# Mutating a nanobody against a BrnT family toxin

The nanobody covered a patch of strands, loops and nearby helical residues on a bacterial BrnT family toxin, where acidic side chains lie among hydrophobic ones. All structures and outcomes here were computed, and none was tested experimentally.

Target: MKFEYDSEKSVSNHNKHGINFHEAQSLWEDPEYIEIPAITSDEPQFLVIGKINGKHWSGVITYRGECIRIISVRRSRKEEIDLYES

Starting nanobody: QLQLVESGGGLVQPGGSLRLSCEASGFTFRFYSMGWYRQAPGKQRELVAFIYPLGSTKYADSVKGRFTISRDNAKNTVYLQMNSLRPEDTAIYYCAKALGVRPGTGLFFIDYWGKGTPVTVSS

Numbering is sequential along each chain, and mutations always belong to the binder. Initially, binder CDR3 ran along target E32 to E35 and reached L83 and Y84, while CDR1 covered target P37, I39 and P44.

## 1. R102H

The binder was altered by R102H in CDR3, and its predicted grip loosened drastically. Arginine had formed a salt bridge with target E32, hydrogen-bonded to the E32 and Y84 backbones, and packed against I34. The mutant could not be placed reliably, probably because histidine lacks that reach and is mostly neutral.

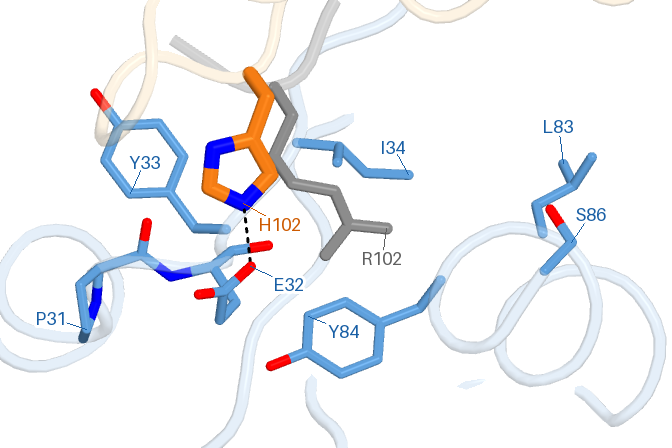
R102H near target E32, I34 and Y84, with the old side chain gray, the new one orange and the target blue. In every panel, a dashed line is a polar contact in that particular model; the text follows the consensus of the predictions, so the two can differ.

## 2. L99I and P103Y

Against the reference, still the starting design, the CDR3 mutant L99I/P103Y ranked far lower for predicted binding. Binder L99 had grazed target I36 and P37, and P103 had rested on target Y33. No dependable binding mode emerged, and either mutation could be responsible.

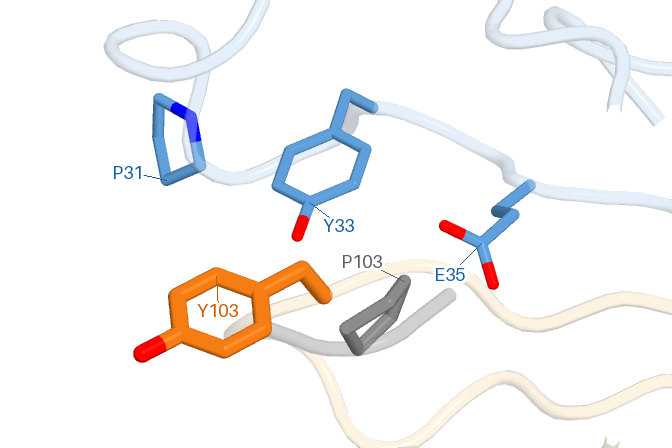
P103Y near target P31, Y33 and E35.

## 3. G104R

G104R in CDR3 was a predicted improvement and became the reference. Glycine had only brushed target P31, whereas arginine lay against P31 and Y33 and hydrogen-bonded to the W28 backbone. Binder P103 also gained packing with target E35, while binder R102 lost packing with target E32. The added reach plausibly helped in this background.

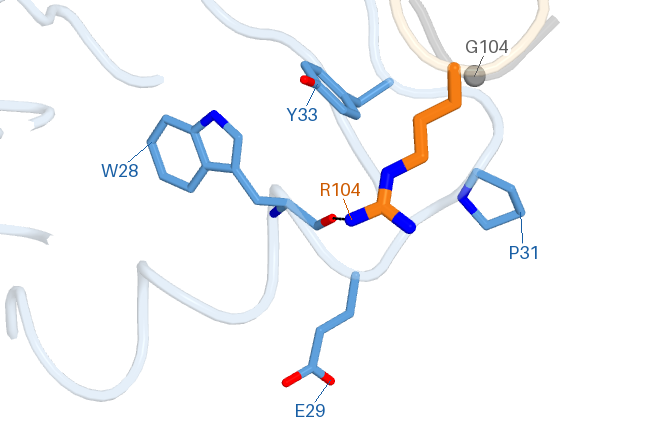
G104R near target W28, P31 and Y33.

## 4. R30S

R30S in CDR1 left the modelled grip about as it was and was not kept. Arginine had skimmed target S41 and D42, and serine made no lasting contact, so there was apparently little to lose.

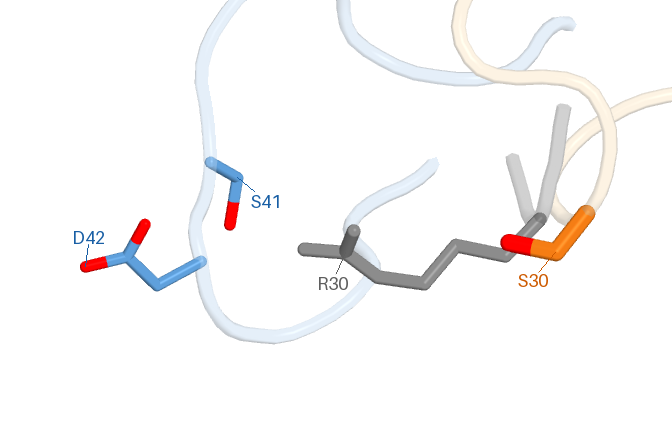
R30S near target S41 and D42.

## 5. P103L and R104E

Compared with the reference, P103L/R104E ranked far lower for predicted binding. The old pair had contacted target W28, P31, Y33 and E35, but the mutant had no trustworthy placement. Losing proline may have relaxed the loop, or glutamate may have been repelled by this acidic stretch.

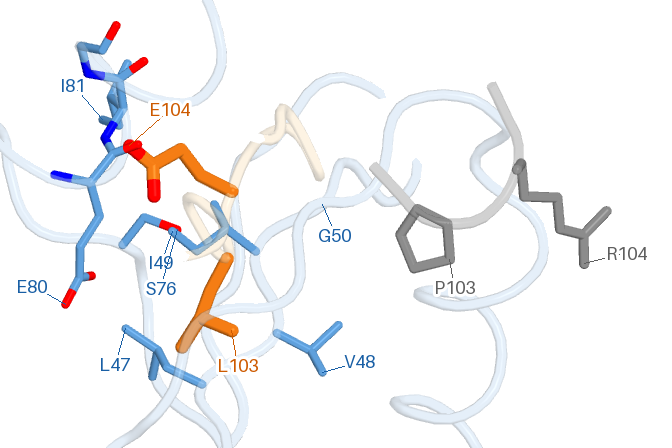
P103L and R104E, laid onto the earlier design's pose, with target L47 to G50 and E80 to D82.

## 6. P53V and L99W

P53V with L99W was a computed improvement, and both were carried forward. In CDR2, valine met target F46, where proline had lacked a stable partner. In CDR3, leucine had by now leaned on target L83, and tryptophan spanned I34, I36 and L83, although binder F109 lost its L83 contact. Both mutations plausibly buried more hydrophobic surface, but neither was tested alone.

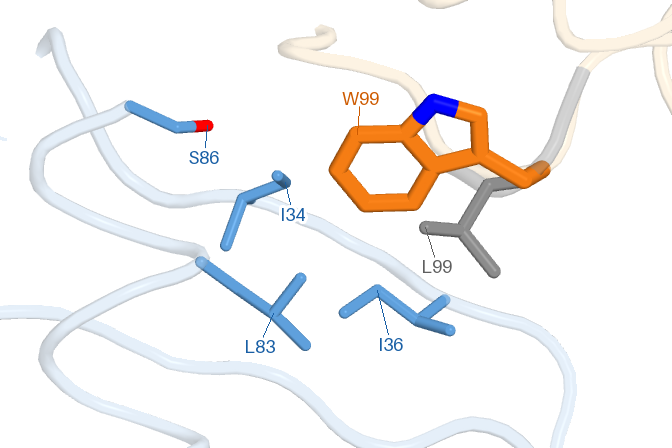
L99W near target I34, I36 and L83.

## 7. Y32N and R104L

Y32N with R104L left the expected grip roughly unchanged, and the reference stayed. In CDR1, asparagine only grazed target P37, which tyrosine had packed against. Leucine preserved packing with target P31 and Y33 but lost the W28 hydrogen bond, suggesting that bond was dispensable here.

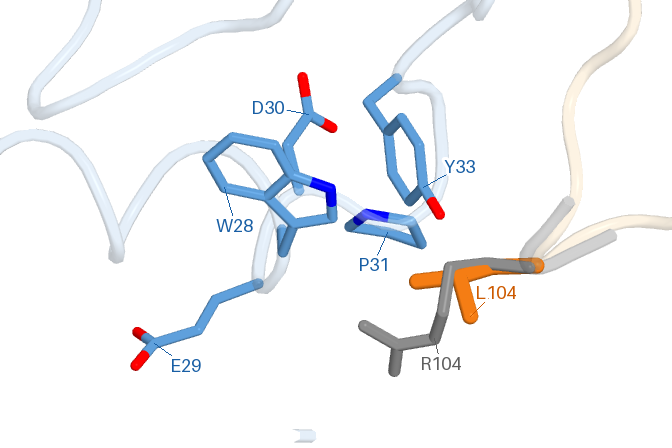
R104L near target W28, P31 and Y33.

## 8. L54Q

Benchmarked against the reference, L54Q in CDR2 ranked about equally for predicted binding and was not adopted. Both side chains lay against target Y63, so glutamine's methylenes may have stood in for leucine.

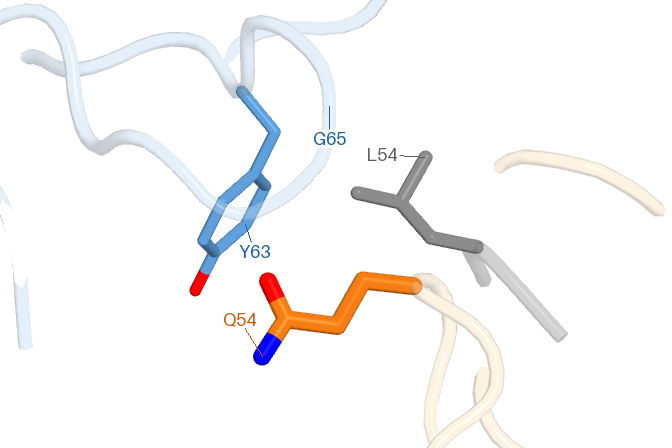
L54Q near target Y63 and G65.

## 9. P103W

P103W was a severe predicted impairment. Proline had sat against target Y33, and the mutant found no convincing fit. This isolated position 103: the site may lack room for tryptophan, or CDR3 may need proline's constrained backbone.

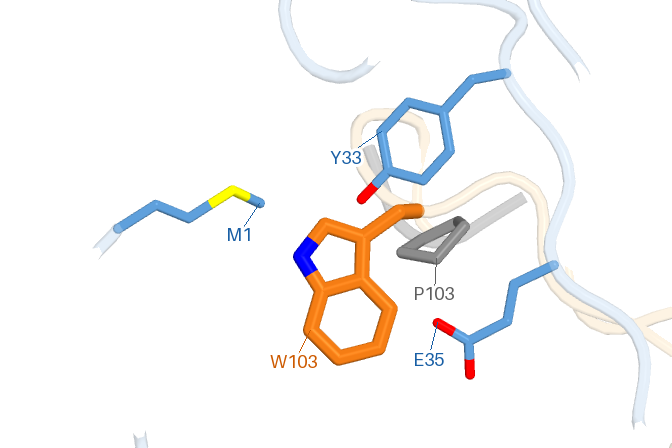
P103W near target M1, Y33 and E35.

## 10. R30S, F31N and V101K

The binder took R30S, F31N and V101K, and its predicted grip loosened. Lysine kept valine's backbone hydrogen bond with target E35 and added packing and a salt bridge there. However, F31N traded packing against target P44 for glancing contacts along P37 to T40, and R30S gave up a faint touch on target D42.

Binder Y32 also left target P37, binder V53 moved from target F46 to P37, and binder L54 picked up target P44 and F46. Losing the aromatic ring may have outweighed the new salt bridge, though the mutations were not separated.

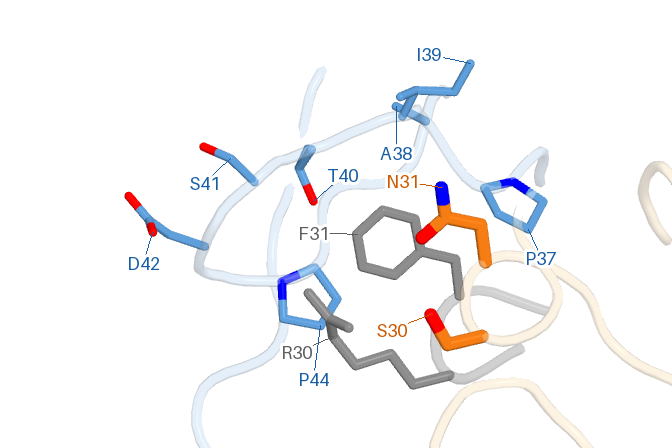
F31N and R30S near target P37 to D42 and P44.

## 11. R30S and T105R

R30S/T105R ranked above the reference for predicted binding and replaced it. In CDR3, threonine had hardly reached target P31 and E32, while arginine packed against E32 and formed a salt bridge. Binder S30 again had no regular partner. Since R30S alone had been neutral earlier, the new charge pair is the likelier cause.

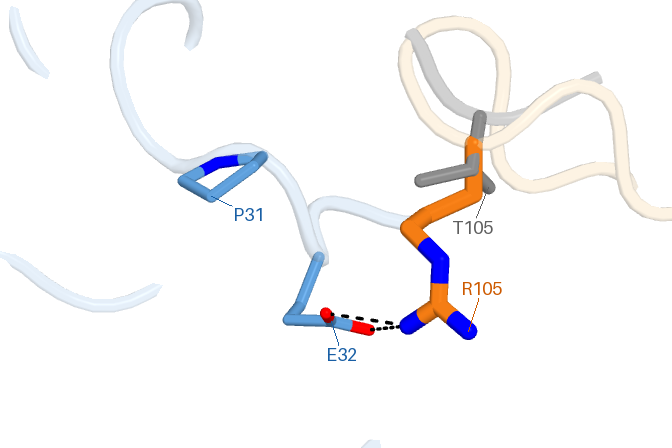
T105R near target P31 and E32.

## 12. L54Q

L54Q on this reference was a predicted improvement and was kept. Glutamine retained leucine's packing with target Y63, binder V53 joined it there, and binder R104 gained a hydrogen bond to the target E29 backbone. The same mutation had tied before, so its benefit seems indirect and dependent on background.

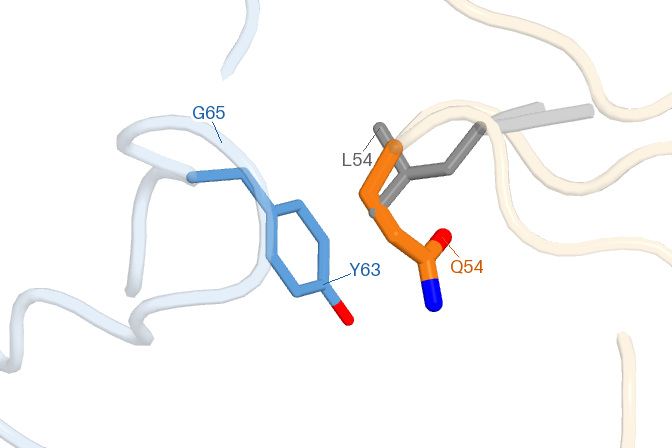
L54Q beside target Y63 and G65.

## 13. R102E

R102E greatly loosened the modelled grip. Glutamate still touched target E32 and I34, but the salt bridge and both backbone hydrogen bonds vanished, and binder W99 lost target I34. Together with R102H, this suggests a need for a long, positive hydrogen-bond donor.

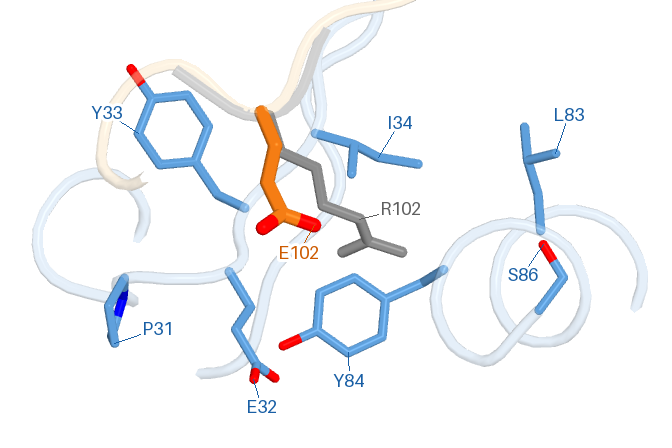
R102E near target E32, I34 and Y84.

## 14. R104P

R104P ranked about level with the reference for predicted binding and was set aside. Proline maintained packing with target P31 and Y33 without arginine's bonds to W28 and E29, and binder F31 gained target I39. Those bonds again looked optional.

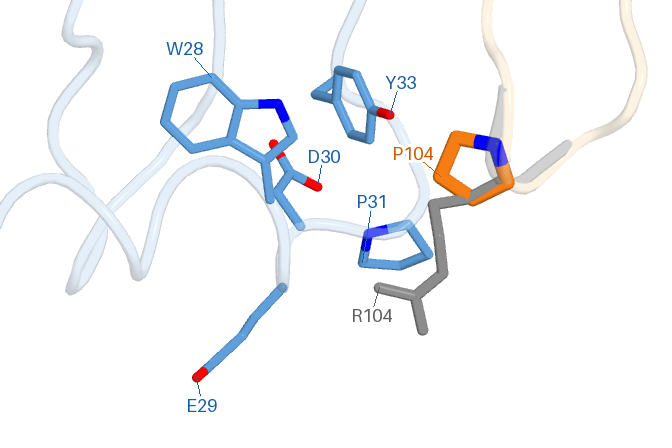
R104P near target W28, E29, P31 and Y33.

## 15. Y32L and W99M

Y32L with W99M was a large computed impairment. Leucine lost tyrosine's contact with target P37. Methionine merely brushed target I36 and P37, where tryptophan had covered I34, I36 and L83, and binder V53 and Q54 both left target Y63. The earlier tolerance of Y32N points toward the missing tryptophan, without proving it.

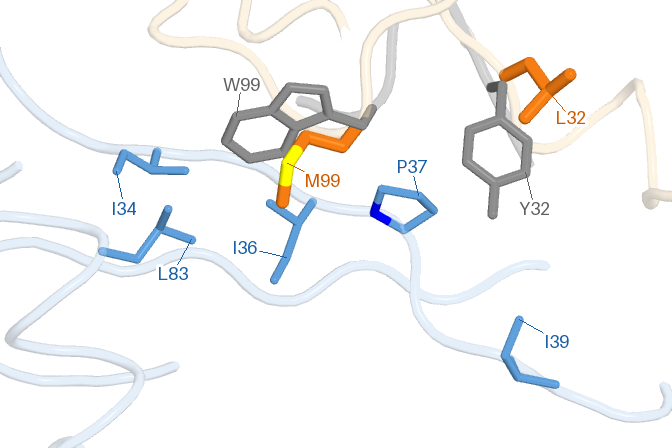
W99M and Y32L near target I34, I36, P37 and L83.

## 16. K58N, G106D and F108Y

K58N in CDR2, with G106D and F108Y in CDR3, tightened the predicted grip, and all were kept. None of these positions contacted the target consistently before or after, so the contacts do not explain the gain.

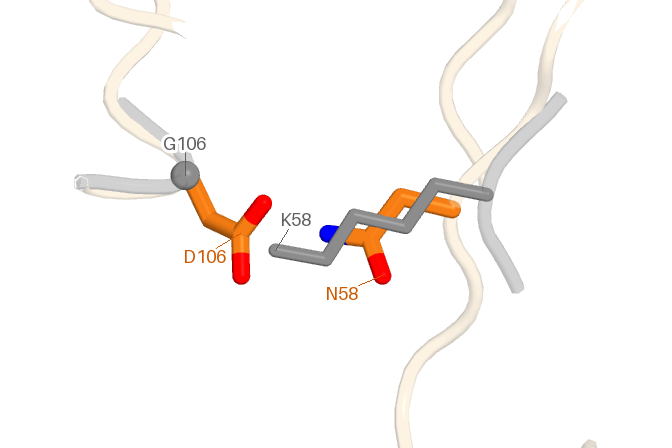
K58N and G106D, with no target residue close enough to draw.

## 17. R104G

Against the reference, R104G ranked about equally for predicted binding, and arginine stayed. Glycine lost the bonds to target W28 and E29 and scarcely met P31 and Y33. Mutations acquired since G104R may have made that side chain redundant.

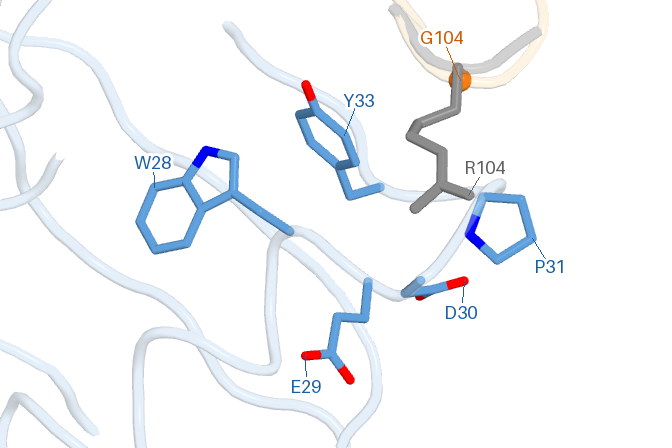
R104G near target W28, E29, P31 and Y33.

## What the target wants from a binder

Mutant 16 was the best overall and ranked far above the start for predicted binding. It carried R30S, P53V, L54Q, K58N, L99W, G104R, T105R, G106D and F108Y, and its interface was modelled with confidence.

Final nanobody: QLQLVESGGGLVQPGGSLRLSCEASGFTFSFYSMGWYRQAPGKQRELVAFIYVQGSTNYADSVKGRFTISRDNAKNTVYLQMNSLRPEDTAIYYCAKAWGVRPRRDLYFIDYWGKGTPVTVSS

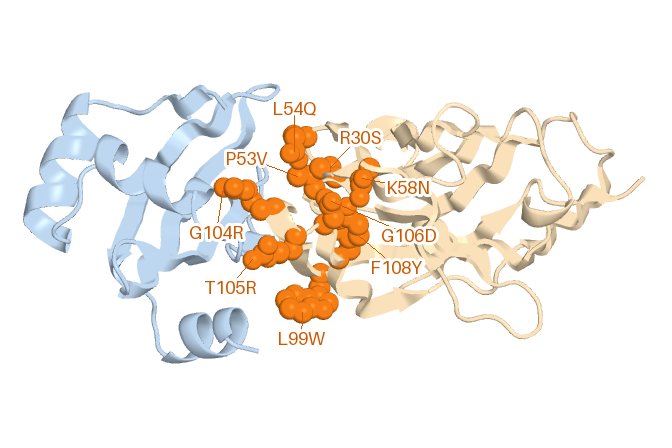
The final complex, with the target pale blue, the binder pale orange and the mutated side chains as orange spheres.

The predictions favor a CDR3 with arginine at 102 for target E32 and the Y84 backbone, proline at 103 against target Y33, and a backbone hydrogen bond from 101 to target E35. With less certainty, because the mutations came in groups, they favor tryptophan at 99 over target I34, I36 and L83, arginine at 105 beside target E32, and phenylalanine at 31 on target P44. In CDR2, they favor valine at 53 and glutamine at 54 around target F46 and Y63.

Binder position 30 tolerated serine, and 104 accepted leucine, proline or glycine in later backgrounds. The predictions argue against replacing binder R102 or P103, and suggest caution in trading the rings of binder F31 or W99 for smaller side chains.